# Mutating a minibinder against Scheffersomyces Phhb

A tryptophan juts from a helix of the Scheffersomyces Phhb protein, beside the exposed edge of a β-strand. Our 85-residue minibinder meets this site with a helix, a loop and a strand of its own. All structures and binding effects here are computed predictions, not experimental findings.

Target sequence: MSKLLGSKVVLEQLKVINSLGKTNRWSLQPLATNNGSSYLTAKYQLKTFKTTWKFLNEVAKTADELRHHPTIETTYNKIDIKLTTHDEENHVTELDLELAKAIEEIYTTKFDKSAS

Starting binder: SSSPMSFAEVLRLMQRLAERFLRERDESGEEELEIPAAFPSPFPFRLRYFDRDGYYVDMEAEPLEDEDGRPFFRIRMRRGRRKRN

Here is the predicted structure of the unmutated complex.
């Protein structure tokens, strides 16, 4: 129980995370594999190749600091991030939420010039 | 012999390679290299990049363990010109 989080708890925490950027960008998605496995996902879009990689480098540095790492797929200036805890049979844990919050904070404080 | 790389260091290596490939626009190719990792990772990470002319770079870093249980990434890199549509 302490390792695994119920979907209702996760969704409430995502509302907090999404409030940082005034978006609904972070969501919980099911995996088609087993027993309610799932992942957190968000999409980001930056203006240029250079800015996109500056953001990705900040994300990677934070992931190393937290010792928890995302799946990242980037296409041109679009970024798709997925978070789950493999050692918990691909269920969302507190580590996934902590990293999602940190990523959203990086974006809103350093890369989103329209945020207040 | 070489020091294991952090996630951020692997990502920067992939960034430098992608920037070089996109600038040079070599003929289509596929390459592979292996990088010792400072951490175990349960998921591959992927970089798929293309410019507006359809020249693409597609990289995937697959996490693996060697015979001694040491983590490493196998980075597969593909590049070339993509057809529109």

Each variant is made from the parent, the best design so far, and compared with it. Mutations are always in the binder.

## p.Ser6Asn

Would you keep p.Ser6Asn or drop it?

Result: Either way; predicted binding doesn't shift. Just before the binder's first helix, Ser6 hydrogen-bonds to target Asp64, whereas asparagine only rests against it. That bond appears dispensable, but the parent keeps serine.

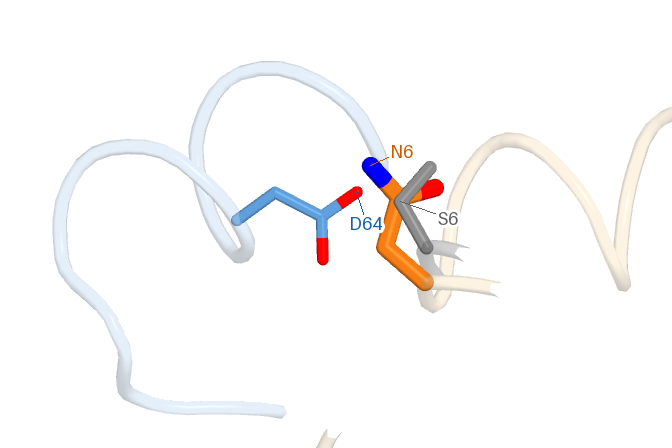
p.Ser6Asn beside target Asp64, with the old side chain gray, the new one orange and target residues blue. Each close-up shows one of several predicted models, with close polar atoms joined by dashes; some don't hold up in repeat predictions, and the text doesn't count them.

## p.Arg52Lys

What does p.Arg52Lys do to affinity?

Result: Leaves it essentially unchanged in the model. This loop arginine only grazes target Tyr76, and lysine makes no lasting contact, so little seems at stake. The parent stays.

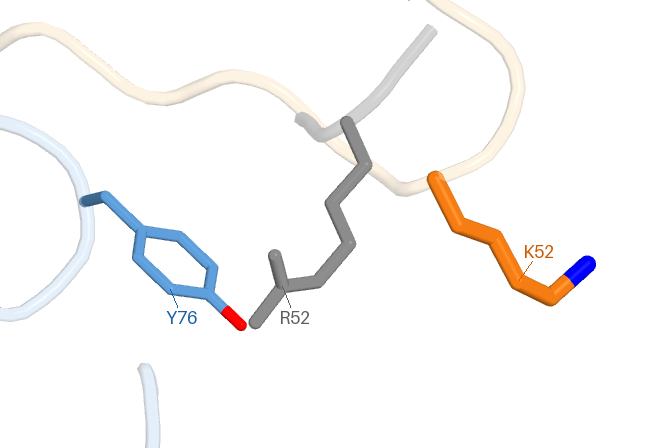
p.Arg52Lys near target Tyr76.

## p.Ala18Leu

How would you describe the impact of p.Ala18Leu on binding?

Result: Positive, by prediction. Alanine in the first helix has no stable partner, while leucine reaches target Phe49. The larger hydrophobic side chain probably buries more of that ring. This variant becomes the parent.

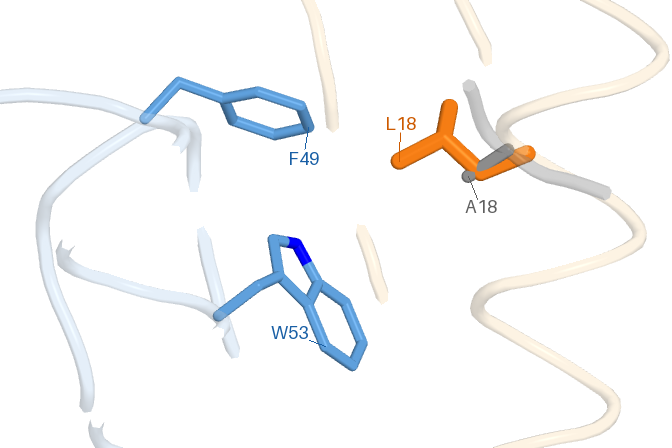
p.Ala18Leu with target Phe49 and Trp53.

## p.Pro42His

Could you say whether p.Pro42His is a favourable change?

Result: Yes, it is predicted to be favourable. Both loop residues lie against target His86, so that contact alone doesn't explain the gain. Other shifts may contribute: binder Leu18 picks up target Trp53, and binder Phe43 picks up target Thr84. His42 is carried forward.

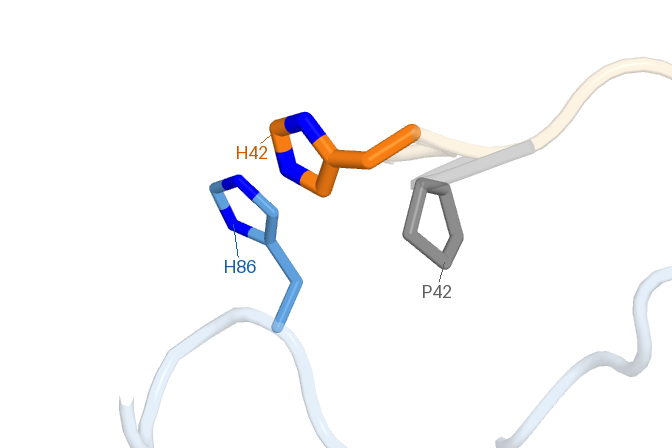
p.Pro42His beside target His86, with the old binder laid onto the new pose.

## p.Arg48His

Is p.Arg48His one to keep or to drop?

Result: Keep it; modelled binding improves. On the binder's second strand, arginine forms a salt bridge with target Glu73. Histidine instead hydrogen-bonds to Glu73 and nestles against it, preserving the backbone bonds to target Thr74 and Tyr76. A close fit may be worth more here than a charge pair. His48 joins the parent.

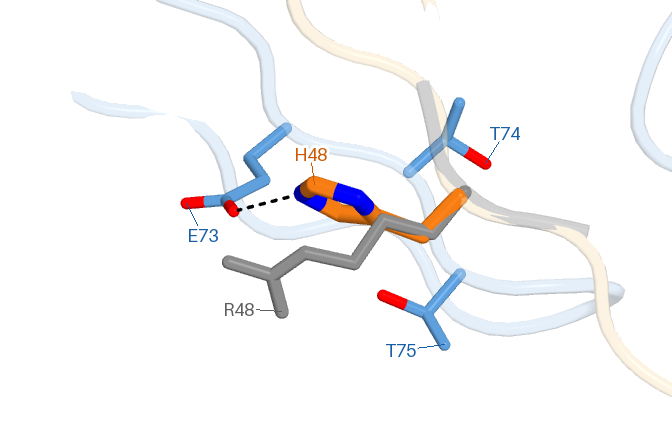
p.Arg48His with target Glu73, Thr74 and Thr75.

## p.Pro44Glu

Can you tell what p.Pro44Glu does to affinity?

Result: Leaves predicted affinity about the same. This loop position bonds to target Ile72 from backbone to backbone, which glutamate does just as proline did. The parent retains proline.

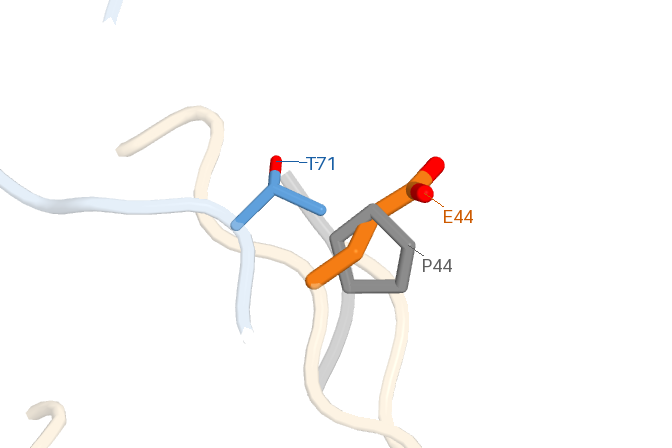
p.Pro44Glu next to target Thr71.

## p.Glu30Pro/p.Ser41Ala

What impact does p.Glu30Pro/p.Ser41Ala have on binding?

Result: Positive, according to the model. Neither loop position touches the target steadily before or after, so the contacts offer no explanation, and neither mutation can be credited alone. Both are carried forward.

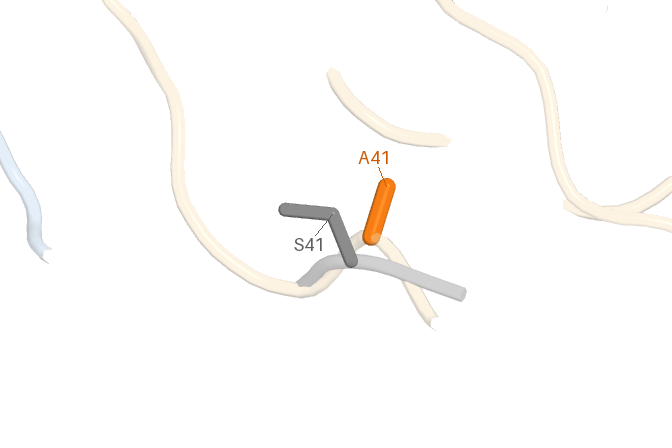
p.Ser41Ala, with no target residue close enough to draw.

## p.Tyr49Ile

Is p.Tyr49Ile favourable for binding?

Result: No, it is predicted to be strongly unfavourable. Binder Tyr49, on the second strand, leans against target Phe49 and Tyr76. The shorter, branched isoleucine hardly reaches either, and binder Pro44 also loses its backbone bond to target Ile72, suggesting that the disturbance spreads. Tyrosine stays.

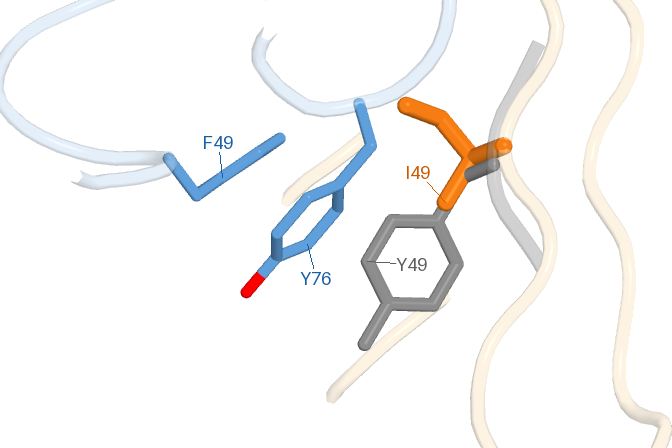
p.Tyr49Ile with target Phe49 and Tyr76.

## p.Phe43Arg

Would you keep the p.Phe43Arg variant or drop it?

Result: Either way; computed binding holds level. In the binder's loop, Phe43 covers target Pro70, Thr71, Thr84 and His86. Arginine keeps most of this contact, adds target His69 and hydrogen-bonds to the Thr84 backbone. Its long side chain apparently stands in for the ring. The parent is unchanged.

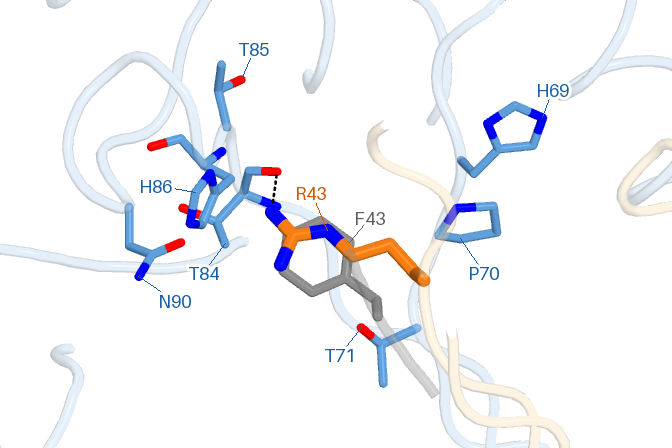
p.Phe43Arg among target His69, Pro70, Thr71, Thr84, Thr85, His86 and Asn90.

## p.Phe39Leu/p.Phe43Leu

What happens to affinity with p.Phe39Leu/p.Phe43Leu?

Result: Predicted affinity falls. Loop residue 39 trades target His69 for Arg67, while residue 43 keeps target Pro70 and Thr71 but loses Thr84 and His86. Leucine may be too small at either position or both. The pair is dropped.

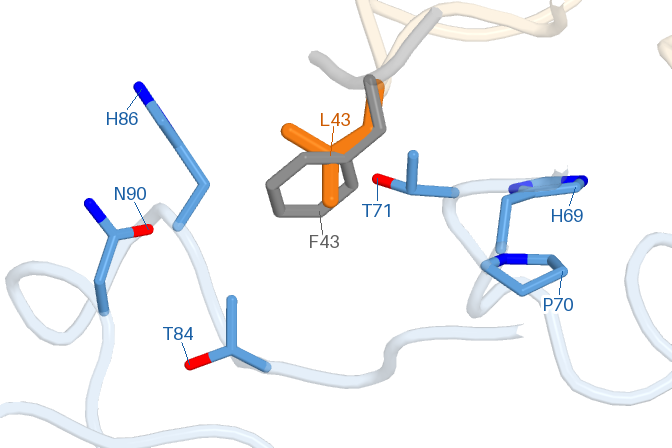
p.Phe43Leu with target His69, Pro70, Thr71, Thr84, His86 and Asn90.

## p.Phe39Met/p.Tyr49Asn

How would you describe the effect of p.Phe39Met/p.Tyr49Asn?

Result: Negligible, by prediction. Methionine preserves the contact with target His69 and adds Asp64 and Arg67. Asparagine gives up target Phe49 but still sits against Tyr76. Each may be tolerated, or one may offset the other. Neither is adopted.

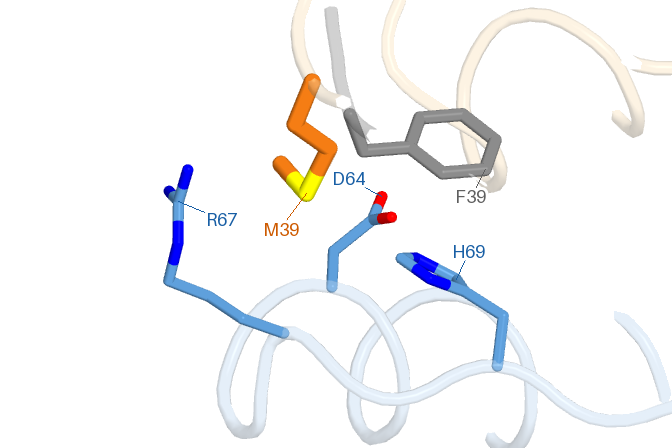
p.Phe39Met with target Asp64, Arg67 and His69.

## p.Phe39Arg

Would you call p.Phe39Arg a favourable change?

Result: No, it is modelled as unfavourable. The ring's contact with target His69 disappears, and the new positive charge lands near target Arg67. Lost packing and repulsion probably both contribute, and the parent keeps Phe39.

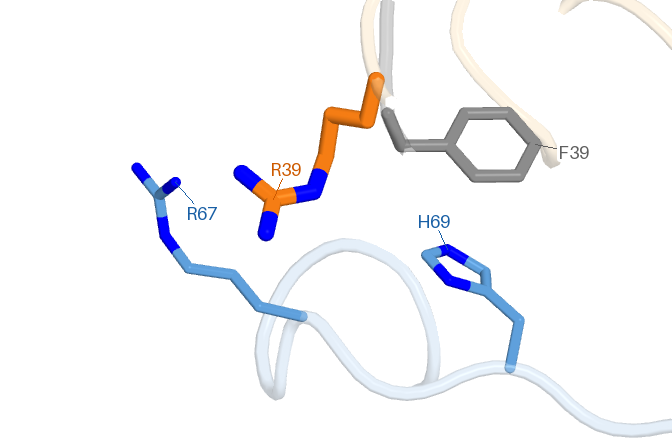
p.Phe39Arg near target Arg67 and His69.

## p.Pro44Leu

Should we keep p.Pro44Leu or drop it?

Result: Either way; expected binding barely moves. Like proline, leucine touches target Thr71 and makes the backbone bond to Ile72. As with glutamate, side-chain identity seems to matter little. Proline remains.

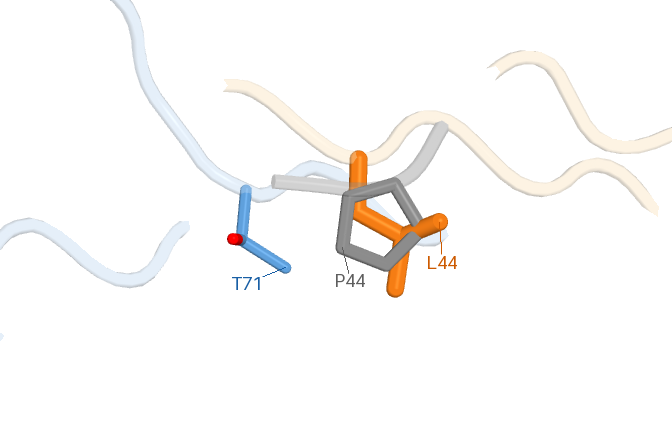
p.Pro44Leu beside target Thr71.

## p.Phe39His/p.Tyr49Arg

What does p.Phe39His/p.Tyr49Arg do to affinity?

Result: Lowers it, in the prediction. Histidine still meets target His69, but arginine loses target Phe49 and only brushes Tyr76. Binder Phe43 also parts from target His86. The contacts cast suspicion on arginine, though this variant cannot isolate it. The parent stands.

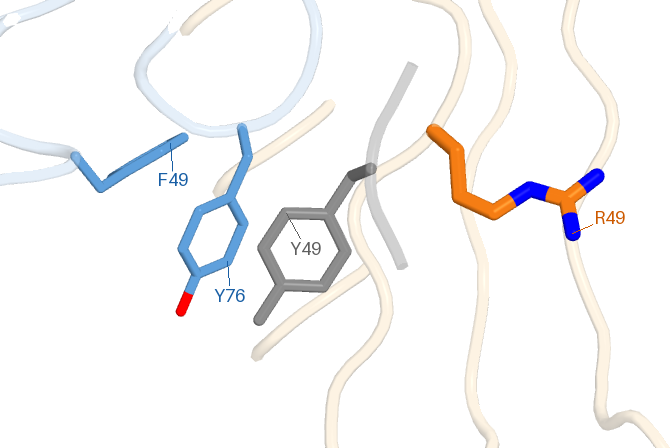
p.Tyr49Arg with target Phe49 and Tyr76.

## p.Leu18Ile

What is the impact of p.Leu18Ile on binding?

Result: Negative, as computed. Leucine spans target Phe49 and Trp53, while isoleucine reaches only Phe49. The backbone bond between binder Pro44 and target Ile72 also goes. The isomers are equal in size, so branching nearer the backbone is the likely problem. Leucine stays.

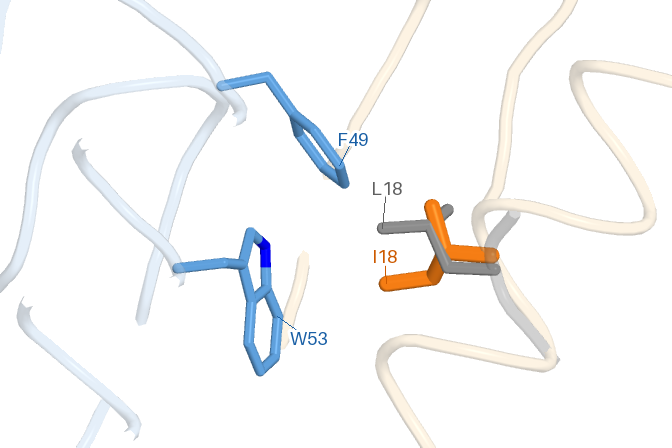
p.Leu18Ile with target Phe49 and Trp53.

## p.Phe7Gln

Could you say whether p.Phe7Gln is favourable?

Result: No, predicted binding is far worse. Early in the first helix, binder Phe7 fits among target Ala60, Ala63, His69, Pro70 and Ile72. Glutamine keeps only His69 and the backbone hydrogen bond to target Asp64. A polar amide is presumably a poor filler for this largely nonpolar pocket, and the variant is dropped.

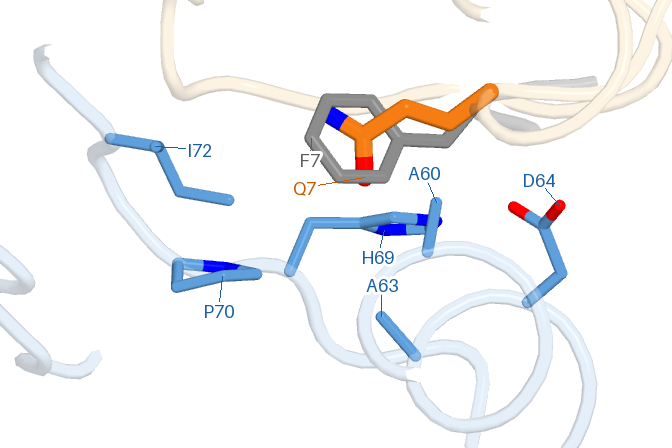
p.Phe7Gln among target Ala60, Ala63, Asp64, His69, Pro70 and Ile72.

## The final design

The best design is p.Ala18Leu/p.Glu30Pro/p.Ser41Ala/p.Pro42His/p.Arg48His. It is predicted to bind far better than the starting binder, and its interface is modelled with confidence.

Final sequence: SSSPMSFAEVLRLMQRLLERFLRERDESGPEELEIPAAFPAHFPFRLHYFDRDGYYVDMEAEPLEDEDGRPFFRIRMRRGRRKRN

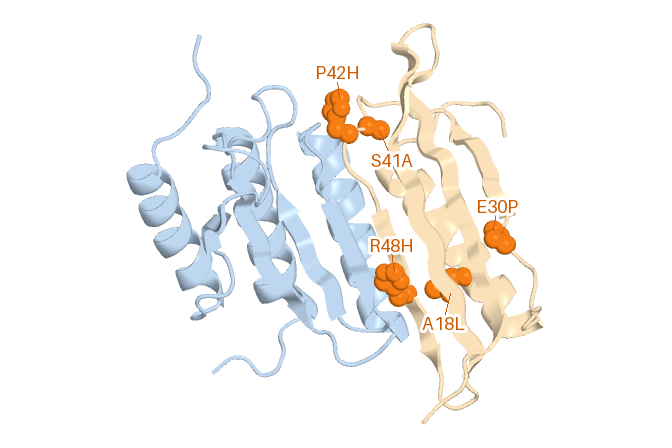
The final complex, with the target pale blue, the binder pale orange and side chains that differ from the start as orange spheres.

## What Phhb wants from a binder

The predictions favor well-shaped hydrophobic side chains on the binder's helix: phenylalanine at 7 for the pocket between target Ala60 and Ile72, and leucine at 18 to span target Phe49 and Trp53.

Along the strand, they favor backbone pairing with target Ile72, Thr74 and Tyr76, and histidine over arginine at binder position 48. Position 49 appears to need firm contact with target Tyr76. Tyrosine supplies it, as does asparagine in the paired variant where it is tested.

In the binder's loop, they favor histidine at 42, an uncharged residue at 39 against target His69, and a side chain at 43 long enough to reach target Thr84 and His86. Binder positions 6, 44 and 52 tolerate the mutations tried.

The changes to avoid, by these predictions, are glutamine at 7, β-branched isoleucine at 18 or 49, and a positive charge at 39 beside target Arg67.